# A nanobody against the toxin ParE1/3/4

How can a binder cover greasy side chains when acidic ones lie right beside them? The site on ParE1/3/4, a toxin from Micrococcales, poses this problem across two helices, where isoleucine, leucine and valine are interspersed with aspartate. All structures and binding effects described here come from computation, and none has been measured.

Target sequence: MSVRRVVTSASADEDILGAIDYYVLSGAIDAASGFIDALQDAKDLIAEFPAIGSSRFALETEILDLRDVGVKRFPFIIFYTDDADAVRIHRVLHNSRDLPVGLAGA

Starting nanobody: EVQLVESGGGQVETGGSLRLSCQASGSISSLYAMAWFRQRPGKEREFVATIFFIGDRTTYGSSVKGRFTISRDNAKSTVYLQMNSLKPEDTAVYYCYALGTGIESWGQGTQVTVSS

In silico complex, binder last:
């Protein structure tokens, strides 16, 4: 059994902190806590099964090995690649955002 | 489990300053953030400020931005709220809140009273 190391980019870190901040600012503290736990579950999932994510945005973004998985119960999508050294999370984006524009900045 | 102890509350005149402290203890290694909320008389609890332990991100509620500053001392596991230019509408019970993986904790609250 080989569980891959998962790392987050600086952009992904900012995305994650922004999401937490949004829930805390709005007083939705149960959602902030739930998001943190669901994010960790998704990280654990792609650490064990790096190929599980969809490739639906790979062509549009011109990132050929790009995969995505949802954060369960939350309107966020994790965008990652399975790199030689680690599974690398590039962005964690809200469903209602312009995903092509957000990914182009990765 | 994380325990939070607030201190620094009290009575102050309009225009004055107070510094609140919130010390965290227990299993604090997985904390993402600590925050201050307040509950004004007859109102719902409202957001005041957040500080994250990853990066240097801080966020303020619109009614306190420019007047309040949140900061941290990691060696003491303590977060501070420096409250300047206080107004009567800042009168409230201030609550410290901690958030992390498997962690959600509130302090007991500390009263701040601003006299006109």
């Amino acid at each position: 059994m080989s569980v891959r190391r998962v790392v987050t980019s600086a952009s992904a870190d900012e995305d994650i902190l922004g999401a937490i901040d949004y829930y805390v600012l709005s007083g939705a503290i149960d959602a902030a806590s739930g998001f943190i736990d669901a994010l960790q579950d998704a990280k654990d999932l792609i650490a064990e099964f790096p190929a599980i994510g969809s490739s639906r945005f790979a062509l549009e973004t011109e990132i050929l090995d790009l995969r995505d998985v949802g954060v369960k119960r939350f309107p966020f999508i994790i965008f990652y690649t399975d790199d030689a050294d680690a599974v690398r999370i590039h962005r964690v984006l809200h469903n209602s955002r312009d995903l092509p524009v957000g990914l182009a900045g990765a | 489990e994380v325990q939070l102890v607030e201190s620094g509350g009290g009575q102050v005149e309009t225009g004055g300053s107070l510094r609140l402290s919130c010390q965290a203890s227990g299993s604090i290694s997985s904390l993402y953030a600590m925050a201050w909320f307040r509950q004004r008389p007859g109102k719902e609890r409202e957001f005041v400020a957040t500080i994250f332990f990853i990066g240097d991100r801080t966020t303020y509620g619109s009614s306190v931005k420019g007047r309040f500053t949140i900061s941290r001392d990691n060696a003491k596991s303590t977060v501070y709220l420096q409250m300047n230019s206080l107004k009567p509408e800042d009168t409230a019970v201030y609550y410290c809140y901690a958030l992390g993986t498997g962690i959600e904790s509130w302090g007991q609250g500390t009263q701040v009273t601003v006299s006109s």

Numbering runs sequentially along each chain rather than by an antibody scheme. The binder initially meets the target with all three CDR loops and with framework residues F37, F47 and W106. Each step alters the best design so far, and its swaps are carried forward only if they improve on that design.

## CDR2 and its neighbours

Step 1, I54L/T59S/I103E, is predicted to weaken binding sharply. The variant cannot be placed reliably on the target. In the starting binder, T59 packs against and hydrogen-bonds to target D21, while I54 and I103 only graze target L17 and S33. Serine lacks threonine's methyl group, and glutamate brings negative charge toward an acidic surface, but no single swap can be blamed.

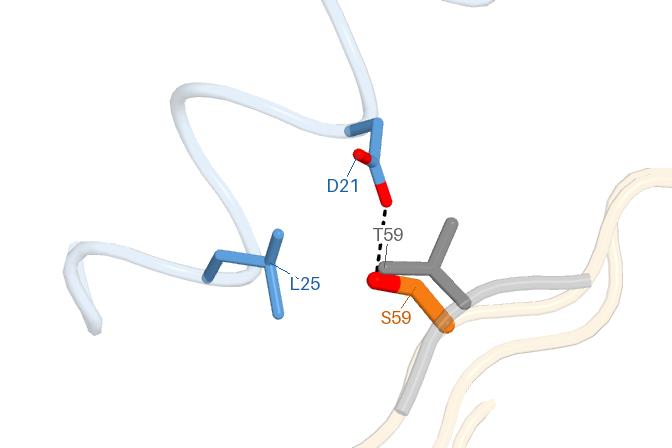
T59S beside target D21 and L25, with the old side chain gray, the new one orange and target residues blue. Here and below, any dashes link polar atoms that lie close in one sampled model; the text goes by what most predictions agree on, which may be fewer bonds.

Step 2 makes Y32L/R57N/T59R, and the modelled interaction gets much weaker, with no dependable pose. The swaps replace the CDR1 ring resting on target I20 and I36, the arginine paired with target E14 and D21, and the threonine bonded to D21. Any of these changes could matter.

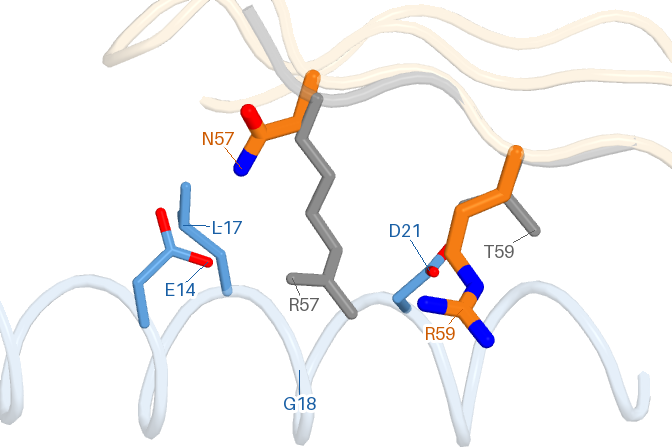
R57N and T59R, overlaid on the earlier pose, with target E14, L17 and D21.

In step 3, T50S/I54T/R57T is predicted to be very damaging. Again no binding position emerges clearly. Binder T50 and I54 had only marginal contacts, so losing the salt bridges of R57 is a plausible cause, though not an isolated one.

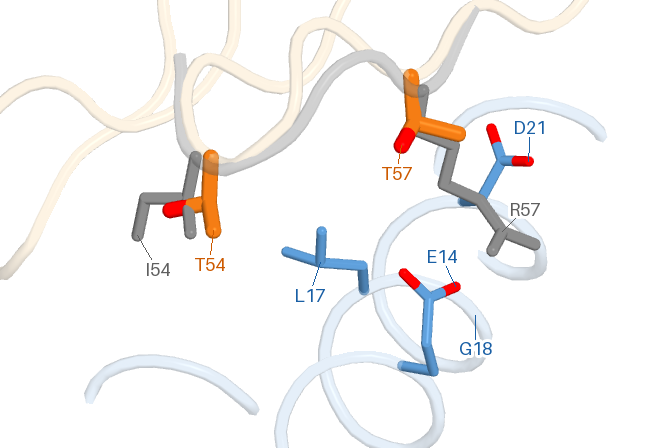
R57T and I54T, overlaid on the earlier pose, near target E14, L17 and D21.

The lone swap of step 4, F52V, is predicted to destabilize the complex severely. The binder's phenylalanine lay across target L17, I20 and D21, and without it the pose becomes uncertain. Valine is also hydrophobic, so the missing property is probably the ring's reach and broad face.

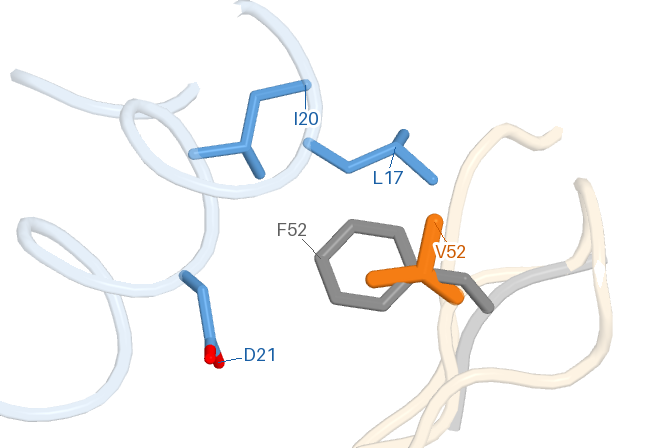
F52V, overlaid on the earlier pose, with target L17, I20 and D21.

With I54V in step 5, the modelled interaction gets weaker. Both side chains merely brush target L17, so the contacts offer little explanation.

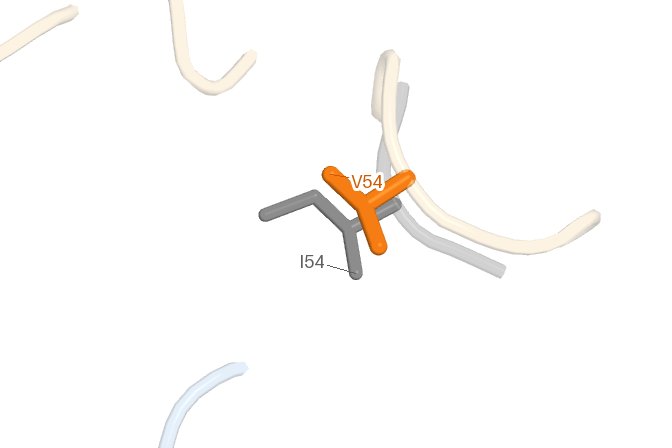
I54V, with no target residue close enough to be drawn.

Step 6, T50S, is predicted to weaken binding. Threonine lightly touched target D21 and V24, whereas serine reaches only D21, and binder F37 also loses its packing on V24. The methyl group may help keep this patch snug.

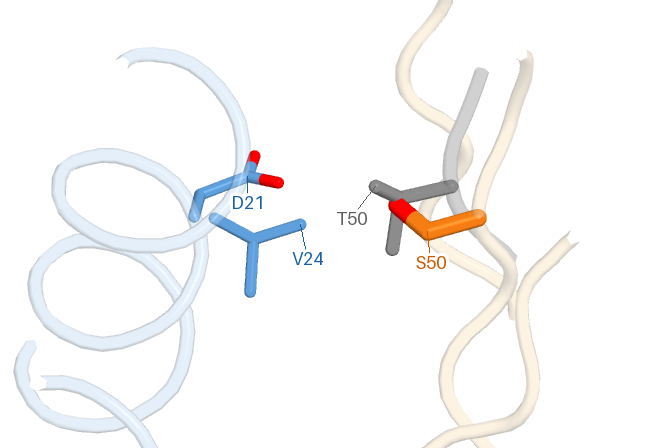
T50S near target D21 and V24.

## CDR3 and the edges of the site

Step 7 introduces G102R, which is predicted to strengthen binding. Glycine offered target D37 only a backbone hydrogen bond. Arginine keeps that bond, packs against D37, hydrogen-bonds to its backbone and forms salt bridges with both D37 and target D41. These acids sit one helical turn apart, so a long, positive side chain can serve both. Elsewhere, binder Y32 gains packing on target I16 and L17, and binder T59 on target L25. This variant becomes the best design so far.

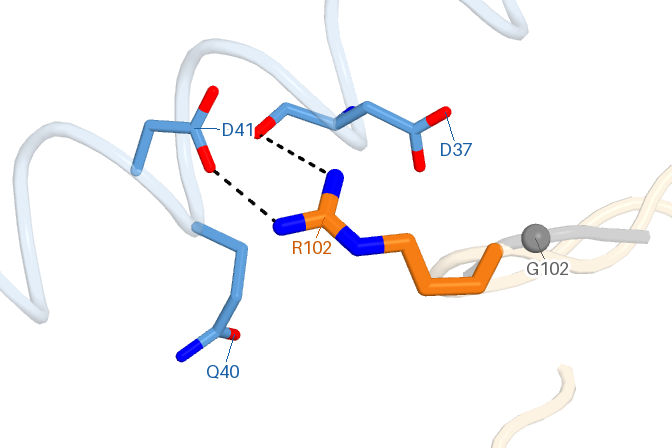
G102R with target D37, Q40 and D41.

Step 8 combines L99W/T101I/E104Q in CDR3 and is predicted to destabilize the complex. Leucine lay on target A32, S33 and I36, while tryptophan meets I20, V24 and I36. Isoleucine keeps threonine's packing on target Q40. Glutamine removes a negative charge near target D30 and hydrogen-bonds to target S33. However, binder Y32, F37 and T59 each lose some packing, suggesting that the local gains come at the expense of the wider fit.

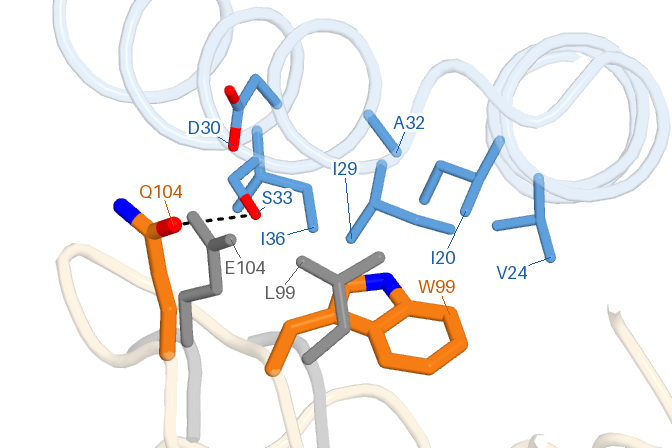
L99W and E104Q among target I20, V24, D30, S33 and I36.

D56G, the CDR2 swap in step 9, is predicted to be damaging. Neither residue makes a lasting contact with the target, yet binder F37 loses target V24 and binder R102 loses part of its hold on target D37. Glycine may loosen the loop, an indirect effect that the contacts cannot confirm.

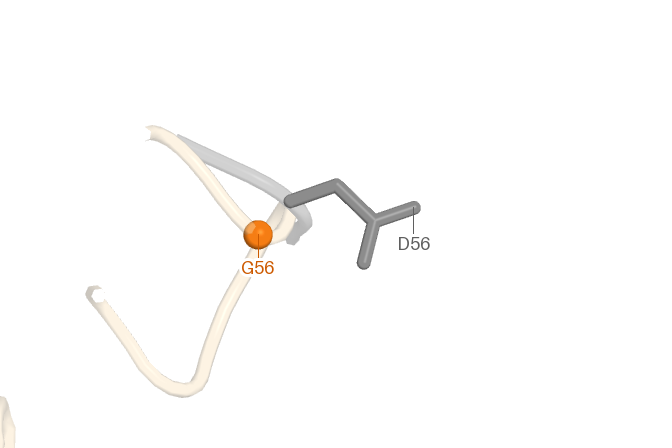
D56G, with no target residue near enough to appear.

## The hydrophobic patch and its rim

In step 10, Y32R makes the modelled interaction far weaker. The binder's tyrosine covered target I16, L17, I20 and I36, spanning both helices, and the arginine variant has no reliable pose. A charged group is probably a poor substitute for a ring on this nonpolar patch, however acidic the surroundings.

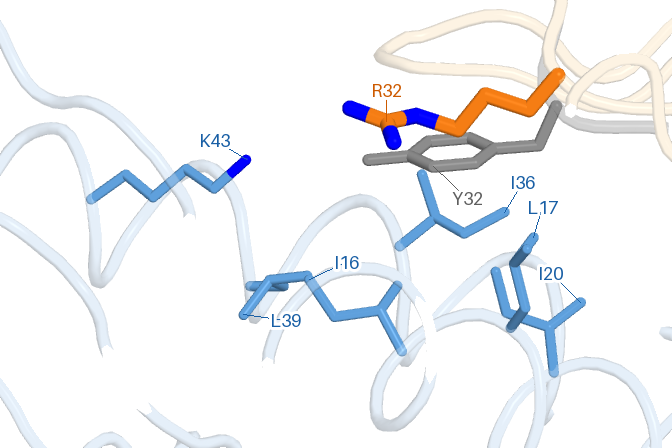
Y32R with target I16, L17, I20 and I36.

Step 11 tries I54R, and binding is predicted to weaken. Packing on target L17 gives way to a salt bridge with target D13, but the arginine also approaches the positive target K43, and binder F37 loses target V24. The new ion pair apparently fails to repay these costs.

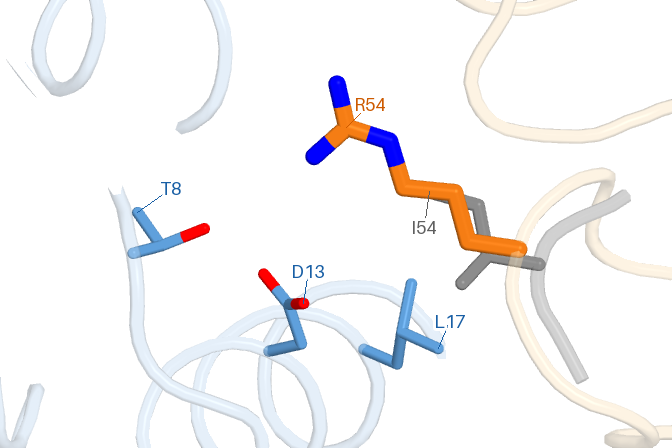
I54R near target D13 and L17.

For step 12, T50V/R57N/E104N, the prediction is a strongly destabilized complex. Valine packs on target V24 more closely than threonine did. Asparagine 104 removes the like charge near target D30 but only skims S33. Asparagine 57 has no steady partner, forfeiting the salt bridges to target E14 and D21, which is the likeliest cost of the combination.

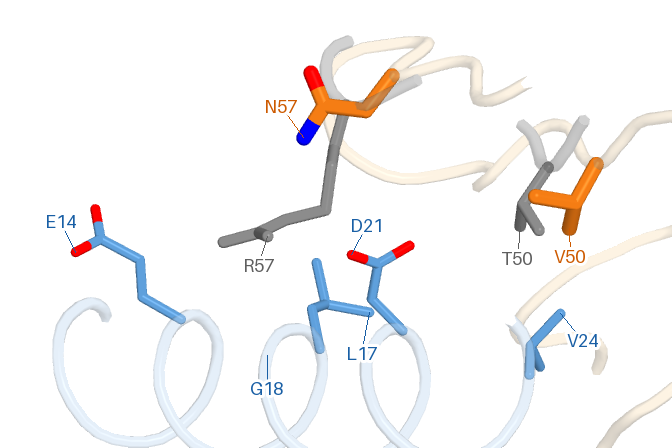
R57N and T50V with target E14, D21 and V24.

Step 13, I54Y/R57K/Y97L, is predicted to be highly advantageous. Tyrosine takes over the packing on target L17. Lysine keeps the packing and salt bridge with target D21, though not the bridge to E14. Leucine, in CDR3, still rests on target I29. Binder F37 gains contact with target G27 and binder E104 with I29, while binder L99 leaves target A32, S33 and I36.

Each replacement preserves the main chemistry of its position, and together they may seat the binder better, but the contacts do not clearly account for so large a gain. All three are carried forward with R102 as the best design so far.

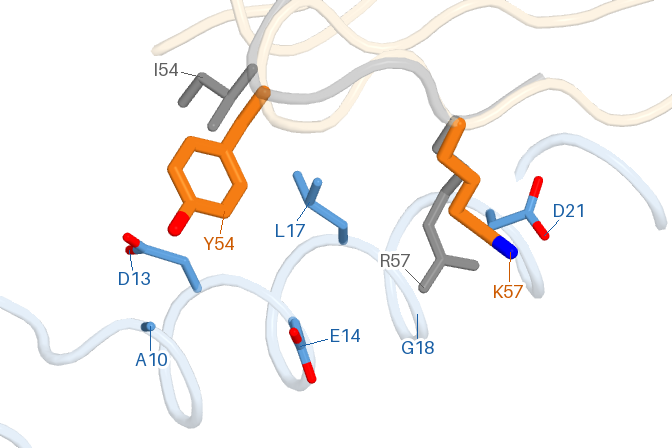
R57K and I54Y beside target E14, L17 and D21.

Step 14 makes Y32N/G100S/E104V, and the modelled interaction gets much weaker. No convincing pose remains. Binder G100 had lain just within reach of target I36 and D37, and binder E104 against target I29 and S33. Replacing the ring at 32 with a small polar group fits the result of Y32R, although the other swaps may contribute.

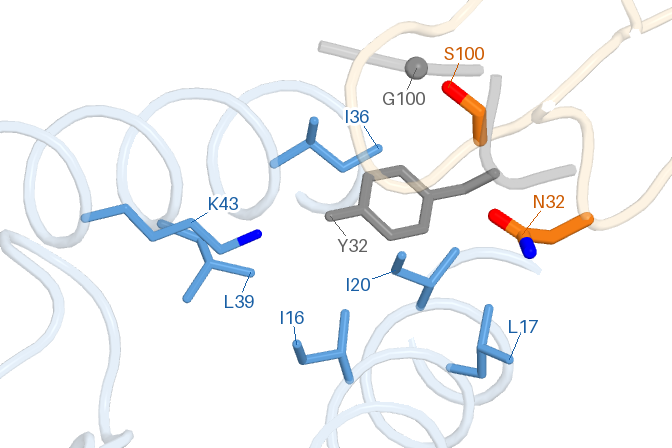
Y32N and G100S with target I16, I20 and I36.

Reversing a charge with K57D in step 15 is predicted to weaken binding greatly. Lysine packed on target D21 and formed a salt bridge with it, whereas aspartate makes no steady contact. Together with the asparagine and threonine variants, this suggests that position 57 needs length and positive charge.

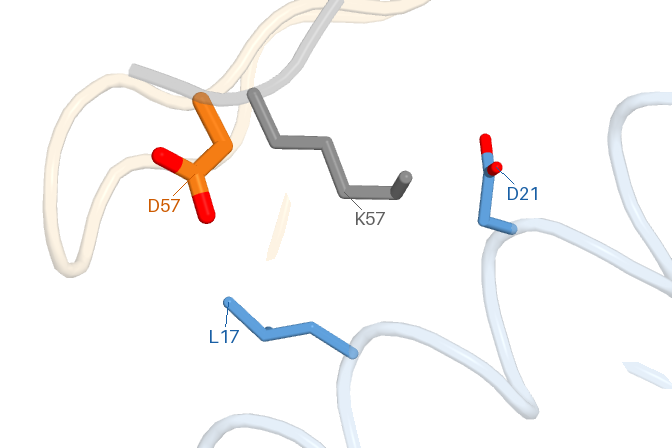
K57D near target L17 and D21.

## CDR3 and the two helices

Step 16, T101N, is predicted to be tolerated, with essentially no change. Asparagine keeps the packing on target Q40 and adds a hydrogen bond to it. That bond may simply replace one with water. The best design so far keeps T101.

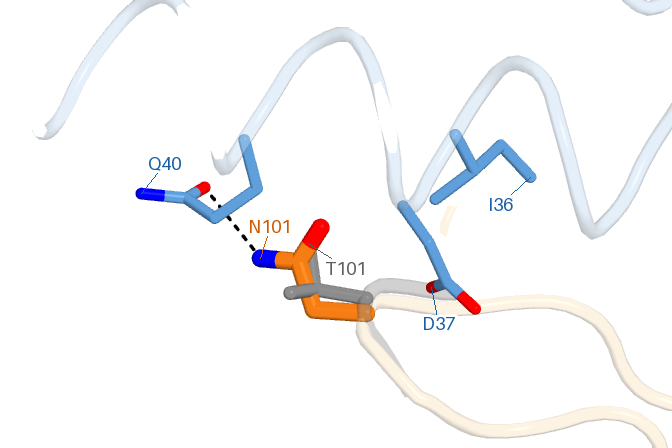
T101N with target I36, D37 and Q40.

In step 17, L97G/G100A/R102Y is predicted to destabilize the complex heavily, leaving its geometry unresolved. Glycine removes the side chain that covered target I29, alanine adds bulk near target I36 and D37, and tyrosine cannot form salt bridges with target D37 and D41. Their separate effects are unknown.

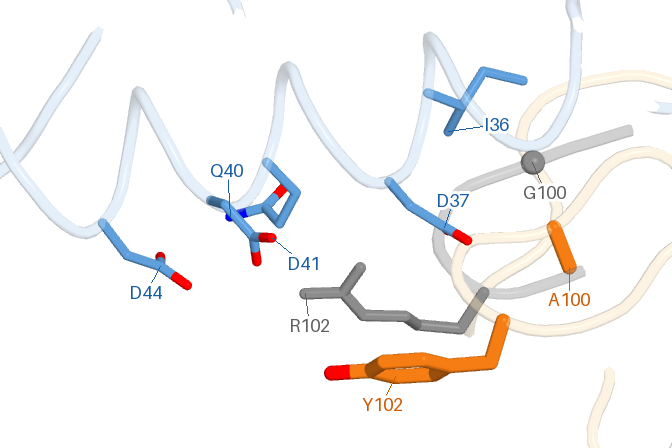
R102Y and G100A near target I36, D37 and D41.

Step 18 brings F52I/Y54R/L97Y, and the modelled interaction is far weaker. The binder shifts. Isoleucine 52 leaves target L17 and I20 and lies on D21, V24 and L25. Arginine 54 still packs on L17 and pairs with target E14 and D21, while tyrosine 97 stays on target I29. Despite some new packing elsewhere, binder Y32 loses target I16 and binder F37 loses V24 and G27. As with F52V, the missing ring may be what unsettles the fit.

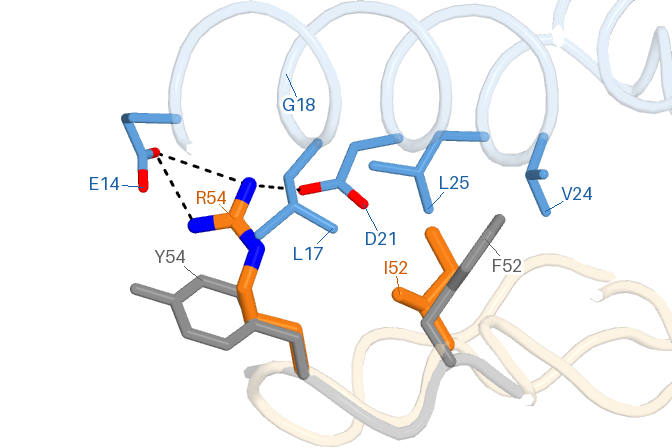
F52I and Y54R with target E14, L17, D21 and V24, the old binder overlaid on the new pose.

T101D/R102M/E104K, in step 19, is predicted to be severely damaging. Lysine 104 turns the repulsion with target D30 into a salt bridge. Methionine 102, however, keeps only the backbone hydrogen bond and packing at target D37, losing the ion pairs with D37 and D41. Aspartate 101 still touches target Q40 but places negative charge near D37, and binder Y32 loses target I16. The losses around D37 seem to outweigh the gain at D30.

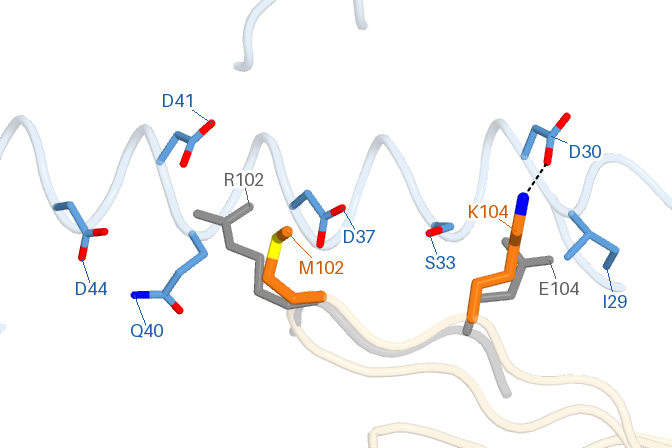
E104K and R102M with target D30, D37 and D41.

## The assembled interface

The best design overall comes from step 13 and differs from the start by I54Y/R57K/Y97L/G102R. Its interface is modelled with confidence, and it is predicted to bind much more strongly than the starting nanobody.

Final nanobody: EVQLVESGGGQVETGGSLRLSCQASGSISSLYAMAWFRQRPGKEREFVATIFFYGDKTTYGSSVKGRFTISRDNAKSTVYLQMNSLKPEDTAVYYCLALGTRIESWGQGTQVTVSS

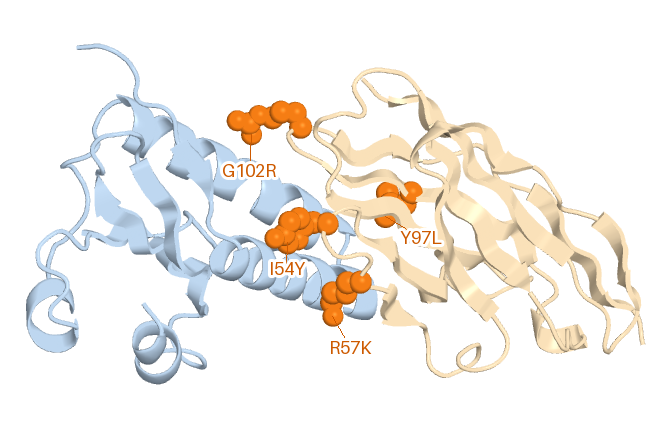
The final complex, with the target pale blue, the binder pale orange and side chains that differ from the start as orange spheres.

## What this target wants

The predictions favor aromatic cover for the hydrophobic patch, with binder Y32 over target I16, I20 and I36, and binder F52 over target L17, I20 and D21. Binder F37, F47, L97 and W106 extend the nonpolar contact across target V24, L25 and I29, although the three framework residues were never varied. Binder Y54 suits target L17, but its benefit cannot be separated from those of K57 and L97.

At the rim, the predictions favor long, positive side chains at particular places: lysine or arginine at binder position 57 for target D21, supported by the hydrogen bond from binder T59, and arginine at 102 for target D37 and D41. Binder position 101 accepts either threonine or asparagine against target Q40.

They disfavor shrinking binder positions 50, 52 or 54, putting arginine at 32 or 54, removing the positive charge at 57 or 102, and placing glycine at 56. A new salt bridge or hydrogen bond appears worthwhile only when the surrounding packing and existing ion pairs are largely preserved.